Redesigning a minibinder against a Mor transcription activator domain

The target is a bacterial Mor transcription activator domain-containing protein.

Target sequence: MKDDENILDRLSENPSLKSIALLVGEASAKQLSVDFGGVPIYIPQNPGKQSPLSISVGLDNAQKIAQIYGGMEFTVPLKIGKREKIKQLNEIGKSASEIAREVGCSISHVHRVRAELVDERQIPLF

Starting minibinder sequence: SAEVRRFERRLRELLRQIRKAKREGNPEELRYLMSELERFIKDASNNPGLWEVLVSVIKAYRRRQ

Co-folded model of the target and the binder:
Amino acid sequence: MKDDENILDRLSENPSLKSIALLVGEASAKQLSVDFGGVPIYIPQNPGKQSPLSISVGLDNAQKIAQIYGGMEFTVPLKIGKREKIKQLNEIGKSASEIAREVGCSISHVHRVRAELVDERQIPLF
Amino acid sequence: SAEVRRFERRLRELLRQIRKAKREGNPEELRYLMSELERFIKDASNNPGLWEVLVSVIKAYRRRQ
Repeated sequence: MKDDENILDRLSENPSLKSIALLVGEASAKQLSVDFGGVPIYIPQNPGKQSPLSISVGLDNAQKIAQIYGGMEFTVPLKIGKREKIKQLNEIGKSASEIAREVGCSISHVHRVRAELVDERQIPLF
Repeated sequence: SAEVRRFERRLRELLRQIRKAKREGNPEELRYLMSELERFIKDASNNPGLWEVLVSVIKAYRRRQ
């Protein structure tokens, strides 16, 4: 029954970054991890434009997520959210020390993440 | 519509194929089939009728667990 569990992880029982990325794409799942890393995310049954979920991923994507996961909640691991925030700040040209301060991590950690970004074969964490 | 019925039929067949590949211990086929599922979801994302079918099929699959 491991086959059914894999499908459940991706689509059916509980929301996860993997299942959300499958439903609405990796870009939206990454933004969600930046906005809510380490904090429980409640998924409204019928999200409106002002819902924190809708502000993070857009109303259309929030409604799609809610059709599967409405009334549930989940927590994104803090490290995944921090890693994604480092990537976003790096893309807009922030220095390693600026990134470390904004994210709340060491400068050494920022350098490690930057080194991973240069590797074109890096596999997404989720 | 004929498009919606075809999409549903193909999606249900894809889910059957995923189960078979997992039961038979074929991880390479599973990886291929999961990428196909991702394509189905992307195809449905801009078509409300297909998306509704996708949601219905996923929920039915959830209930059988």

All structures and effects on binding described here come from computer prediction, not laboratory measurement.

The first mutant is Arg19Asp/Lys59Phe. Arg19, in the binder's first helix, forms a salt bridge with target Asp4, and Lys59, in its third, hydrogen-bonds to the backbone of target Gln67. Predicted binding is weaker than for the starting design, with no reliable placement on the target. Aspartate may repel Asp4, and a phenylalanine side chain cannot donate the hydrogen bond.

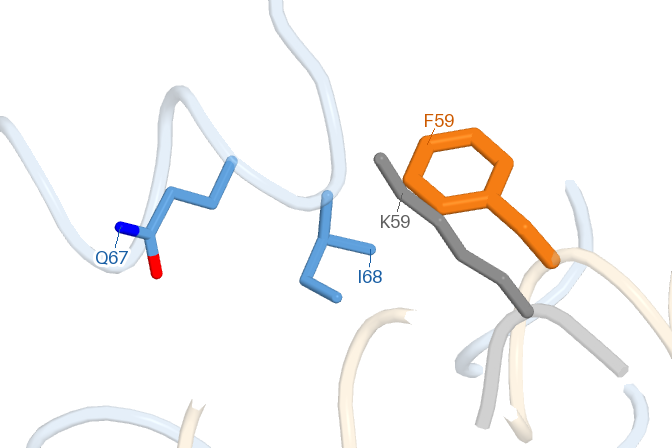
Lys59Phe beside target Gln67 and Ile68, with the old side chain gray, the new one orange and target residues blue. The close-ups each come from a single predicted structure, whose polar contacts are dashed; the text goes by what most predictions agree on, which may be fewer bonds.

Met34Leu/Glu38Asn alters the second helix, where Met34 has no consistent target contact and Glu38 grazes target Leu22. The pair is predicted to destabilize the complex greatly. No dependable structure emerges, and such sparse contacts do not explain so large a loss.

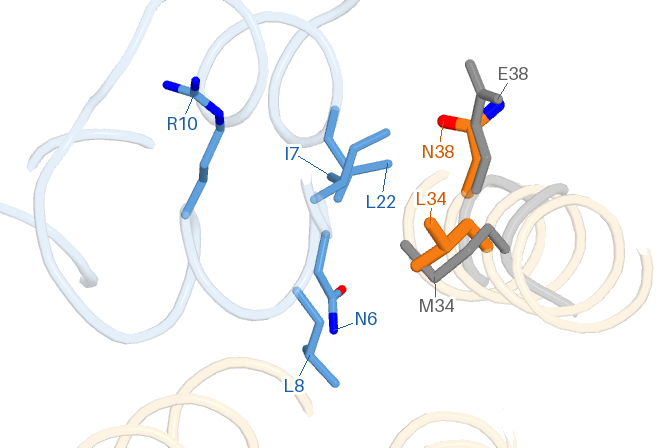
Met34Leu and Glu38Asn near target Asn6, Ile7, Leu8, Arg10 and Leu22.

Trp51Lys/Arg62Tyr changes both ends of the third helix. Trp51 rests against target Leu23 and Lys64 and hydrogen-bonds to Gln67, while Arg62 touches target Ser12 and bonds to the backbones of Ser12 and Ile68. The mutant badly underperforms in silico, and its position is uncertain. Lysine lacks tryptophan's broad ring, and tyrosine probably cannot reproduce arginine's bridge between backbones.

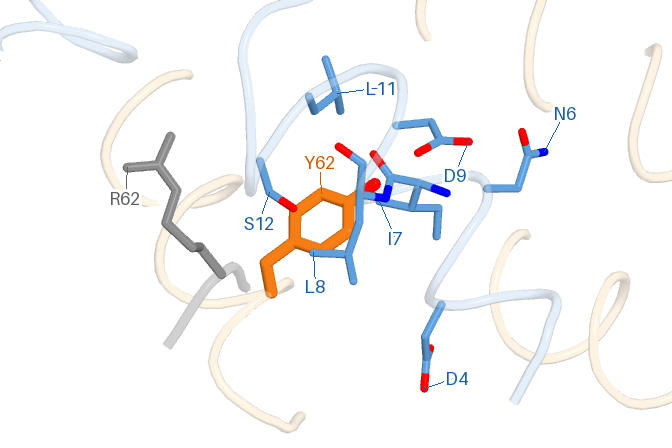
Arg62Tyr, overlaid on the earlier design's pose, near target Leu8, Asp9, Leu11 and Ser12.

In Ala21Lys/Val55Ile, Ala21 of the first helix makes no lasting contact, whereas Val55 of the third lies against target Gln67 and Ile68. The combination is predicted to be harmful, and the model cannot dock it with confidence. Isoleucine may crowd a snug site, though the lysine could also be responsible.

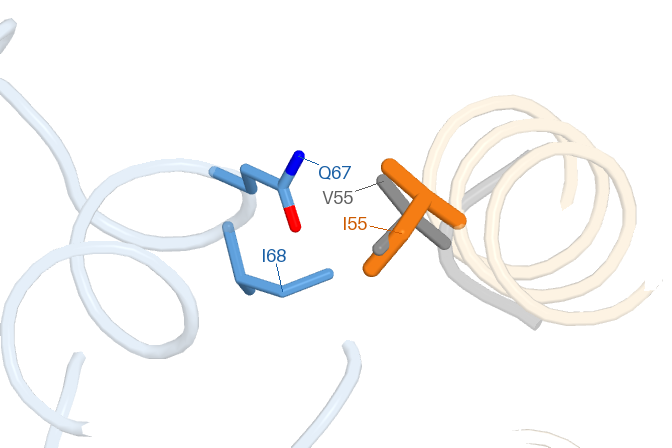
Val55Ile beside target Gln67 and Ile68.

Leu37Val/Trp51Glu replaces a second-helix leucine that has no steady target partner, along with the tryptophan lying on target Leu23 and Lys64. Predicted binding is much weaker, with no settled arrangement. Since both lysine and glutamate at 51 accompany large losses, the missing ring is a likelier cause than the sign of the charge.

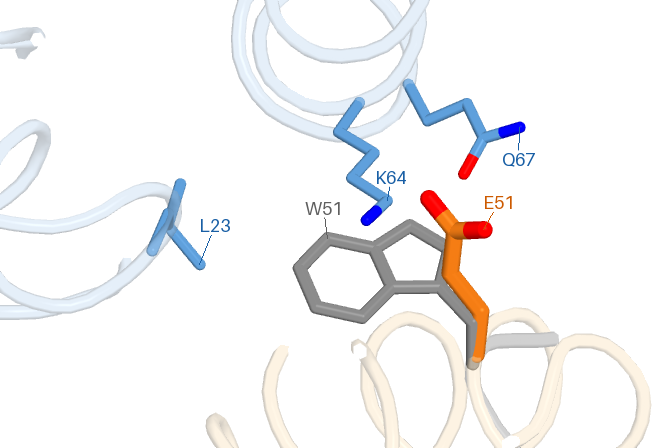
Trp51Glu, overlaid on the earlier design's pose, with target Leu23, Lys64 and Gln67.

Glu38Asp/Lys59Ile shortens the side chain brushing target Leu22 and replaces the one bonded to target Gln67. It underperforms in silico and yields no trustworthy complex. Isoleucine, like phenylalanine, offers no side-chain hydrogen bond, and aspartate has less reach than glutamate.

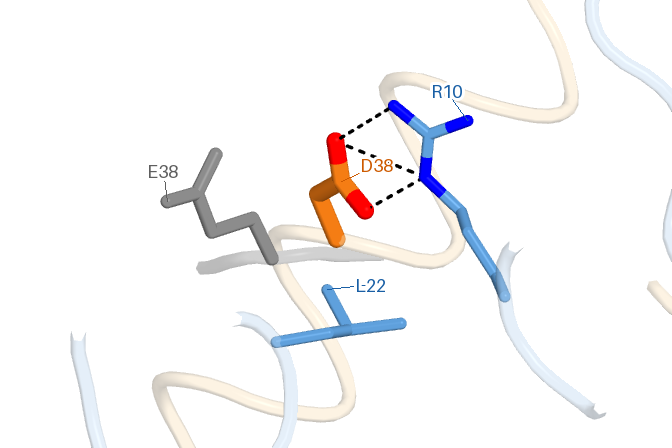
Glu38Asp near target Arg10 and Leu22.

Arg23His/Lys59Gly revisits that lysine and also changes first-helix Arg23, whose backbone hydrogen-bonds to target Asp3. The edits are predicted to destabilize the complex, whose geometry becomes doubtful. Glycine gives up the side-chain bond to Gln67 and may loosen the helix. The starting design remains the running best.

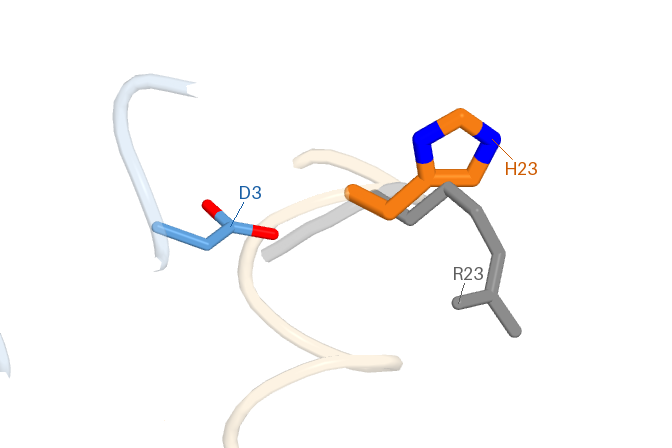
Arg23His, overlaid on the earlier design's pose, beside target Asp3.

Next comes Ser45Gln/Glu52Arg. Ser45, late in the second helix, hydrogen-bonds through its backbone to target Lys64, and Glu52, in the third, has no regular contact. This mutant outperforms the start by a wide margin in silico and becomes the running best. Gln45 keeps the Lys64 bond and also reaches the backbones of target Leu22 and Leu23. Binder Leu37 now meets target Leu8, while binder Ile41 loses touch with target Leu23. Glutamine's longer reach is a plausible cause, although Arg52, still without a steady contact, could help indirectly.

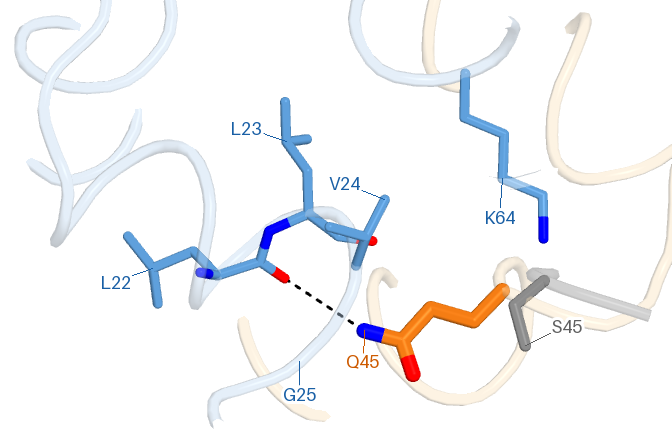
Ser45Gln among target Leu22, Leu23, Val24, Gly25 and Lys64.

On this background, Glu38Asp/Gln65Met changes a glutamate now lying against target Ile7 and Leu22, and the binder's terminal residue, which skims target Asp9 and Ser12. The mutant is predicted to be very harmful and has no credible docked structure. Every shortening of residue 38 has accompanied a loss, suggesting that its length matters, though it is never changed alone.

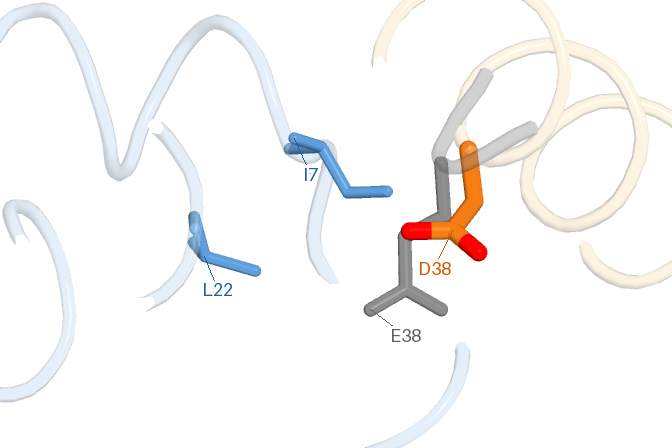
Glu38Asp beside target Ile7 and Leu22.

Leu37Ser/Ile58Leu edits two nonpolar contacts: Leu37 sits on target Ile7 and Leu8, and Ile58 on target Leu11 and Ile68. Predicted binding is far weaker. Ser37 keeps both neighbors and hydrogen-bonds to target Asn6, while Leu58 keeps Leu11 but trades Ile68 for Leu8. The first helix gains contacts with target Asn6 and Leu8, but binder Gln45 loses its bond to target Lys64, and binder Tyr61 leaves target Leu8 and Asp9. The interface seems to shift, and the new contacts apparently cannot replace the original fit.

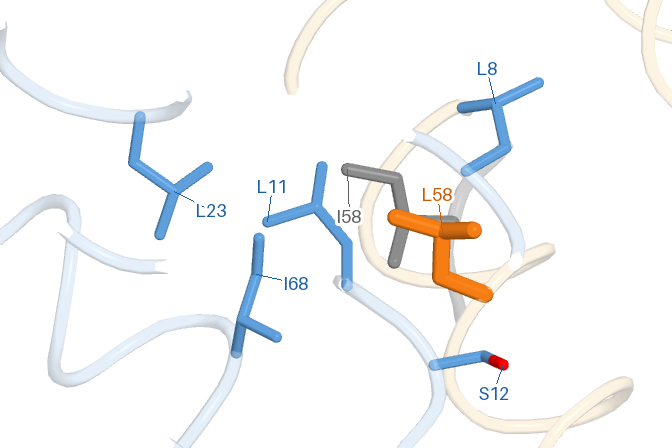
Ile58Leu among target Leu8, Leu11, Ser12, Leu23 and Ile68.

Asn46Leu/Gln65Lys pairs a loop residue that only brushes target Lys64 with the terminal glutamine near target Asp9 and Ser12. It is predicted to be harmless but no real advance, so the running best stands. Leu46 has no steady contact, Lys65 forms salt bridges with target Asp9 and Glu13, and binder Ile58 picks up target Ser12. Salt bridges at a flexible, probably water-exposed chain end may be worth little.

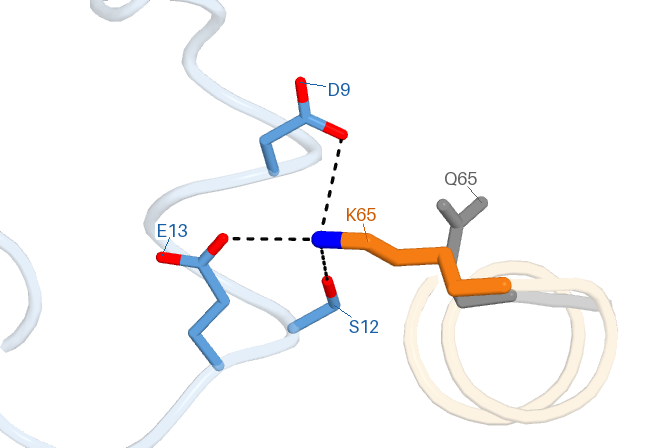
Gln65Lys with target Asp9, Ser12 and Glu13.

Asn46Ser/Gln65Arg replaces the same two lightly engaged residues. Predicted binding is about unchanged, and the edits are not kept. Ser46 finds no consistent partner, while Arg65 lies against target Asp9 and Glu13, forms salt bridges with both and hydrogen-bonds to Ser12. Again, extra contacts at the terminus bring no evident gain.

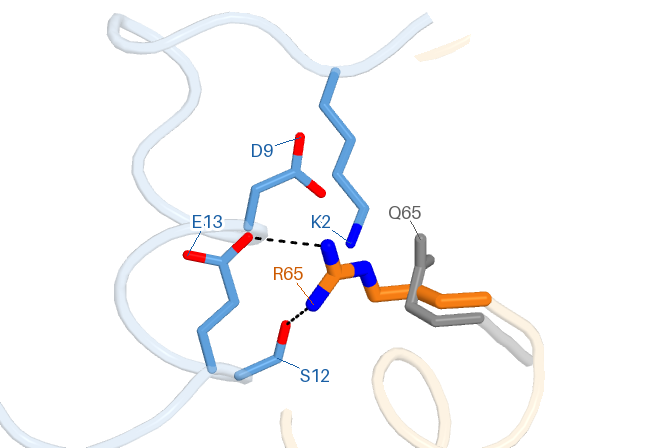
Gln65Arg with target Lys2, Asp9, Ser12 and Glu13.

Ile58Val/Arg62Ile changes the isoleucine on target Leu11 and Ile68 and the arginine linking the target's Ser12 and Ile68 backbones. It is predicted to destabilize the complex severely, leaving the binding mode unresolved. Valine may underfill the nonpolar site, and isoleucine cannot supply arginine's hydrogen bonds.

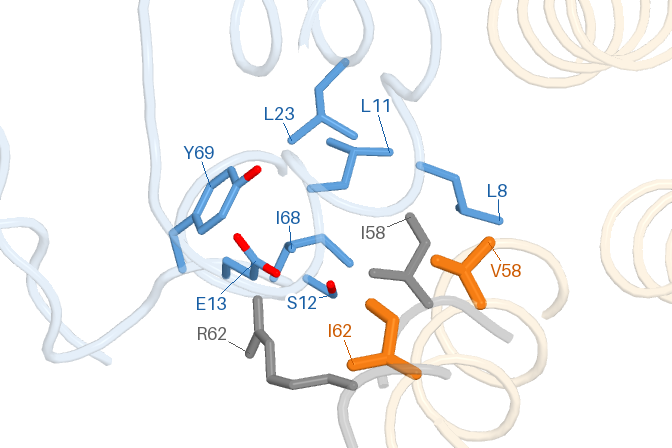
Arg62Ile and Ile58Val near target Leu11, Ser12, Ile68 and Tyr69.

Pro27Lys/Met34Ser concerns the second helix, where Pro27 has no stable contact and Met34 now leans on target Ile7. The pair is predicted to be helpful and becomes the running best. Ser34 still touches Ile7 and adds hydrogen bonds to the backbones of target Glu5 and Ile7, while Lys27 just reaches Glu5. A small hydroxyl-bearing side chain may suit this stretch of backbone better than methionine or leucine, though the lysine may share the credit.

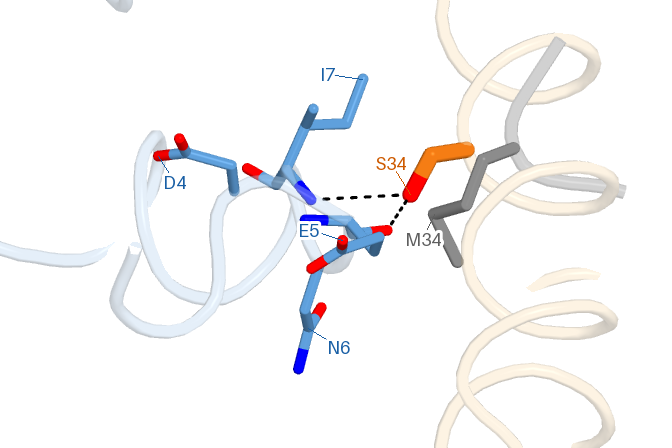
Met34Ser beside target Asp4, Glu5, Asn6 and Ile7.

Leu15Val/Val55Ala trims first-helix Leu15, which touches target Leu8, and Val55, which touches target Gln67 and Ile68. Predicted binding is stronger, and these edits also join the running best. Both smaller residues keep their partners. Binder Arg31 gains a backbone-to-backbone bond with target Glu5, Glu38 picks up target Ile7 again, and Gln45 adds a bond to target Lys64, although Trp51 loses its bond to target Gln67. Less bulk may let the helices settle closer, consistent with the earlier loss when residue 55 was enlarged.

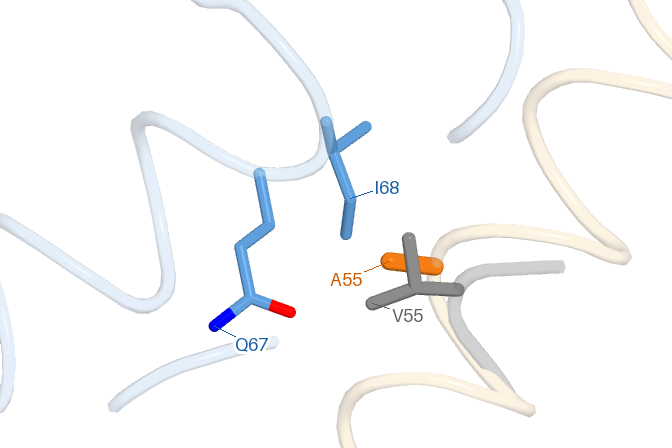
Val55Ala beside target Gln67 and Ile68.

Val15Leu/Trp51Asp restores the leucine next to target Leu8 and replaces the tryptophan, which now covers target Leu23, Lys64 and Gln67 and bonds to the Lys64 backbone. The mutant underperforms heavily in silico, with no convincing placement. Leu15 was present in earlier well-docked designs, so losing the ring is the likelier cause.

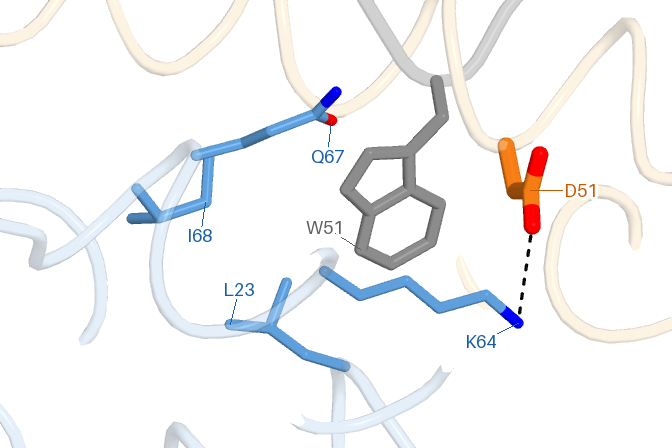
Trp51Asp with target Leu23, Lys64, Gln67 and Ile68.

The best design overall carries Leu15Val/Pro27Lys/Met34Ser/Ser45Gln/Glu52Arg/Val55Ala. It has a confidently modelled interface, and its predicted binding is far stronger than that of the start.

Final sequence: SAEVRRFERRLRELVRQIRKAKREGNKEELRYLSSELERFIKDAQNNPGLWRVLASVIKAYRRRQ

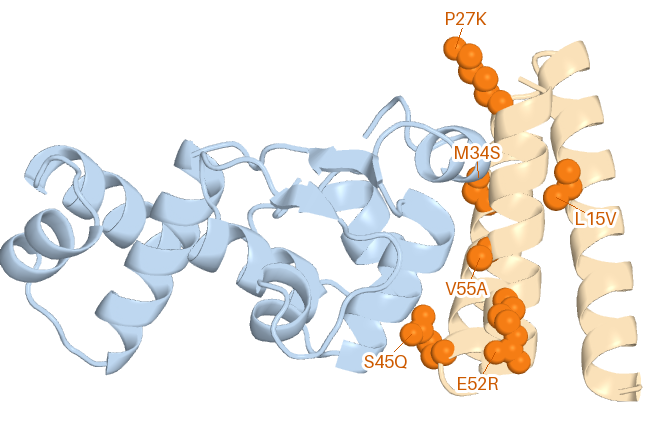
The final complex, with the target pale blue, the binder pale orange and side chains that differ from the start as orange spheres.

The predictions favor a binder that covers the target's nonpolar residues and hydrogen-bonds to the backbone around them, though paired edits leave each position's share uncertain. On the third helix, they favor tryptophan at 51 over target Leu23 and Lys64, a small residue at 55, and isoleucine at 58 against target Leu11 and Ile68. Long donors complete that face, with Lys59 reaching the backbone of target Gln67 and Arg62 those of Ser12 and Ile68. Around target Glu5, Ile7 and Leu8, they favor binder Val15, Ser34, Leu37 and Glu38, with Gln45 farther along linking target Leu23 and Lys64.

The changes to avoid, by these predictions, are charged residues at 51, added bulk at 55, shorter side chains at 37 and 38, reshaping Ile58, and giving up the donors at 59 and 62. Extra salt bridges from the binder's terminus appear to offer little.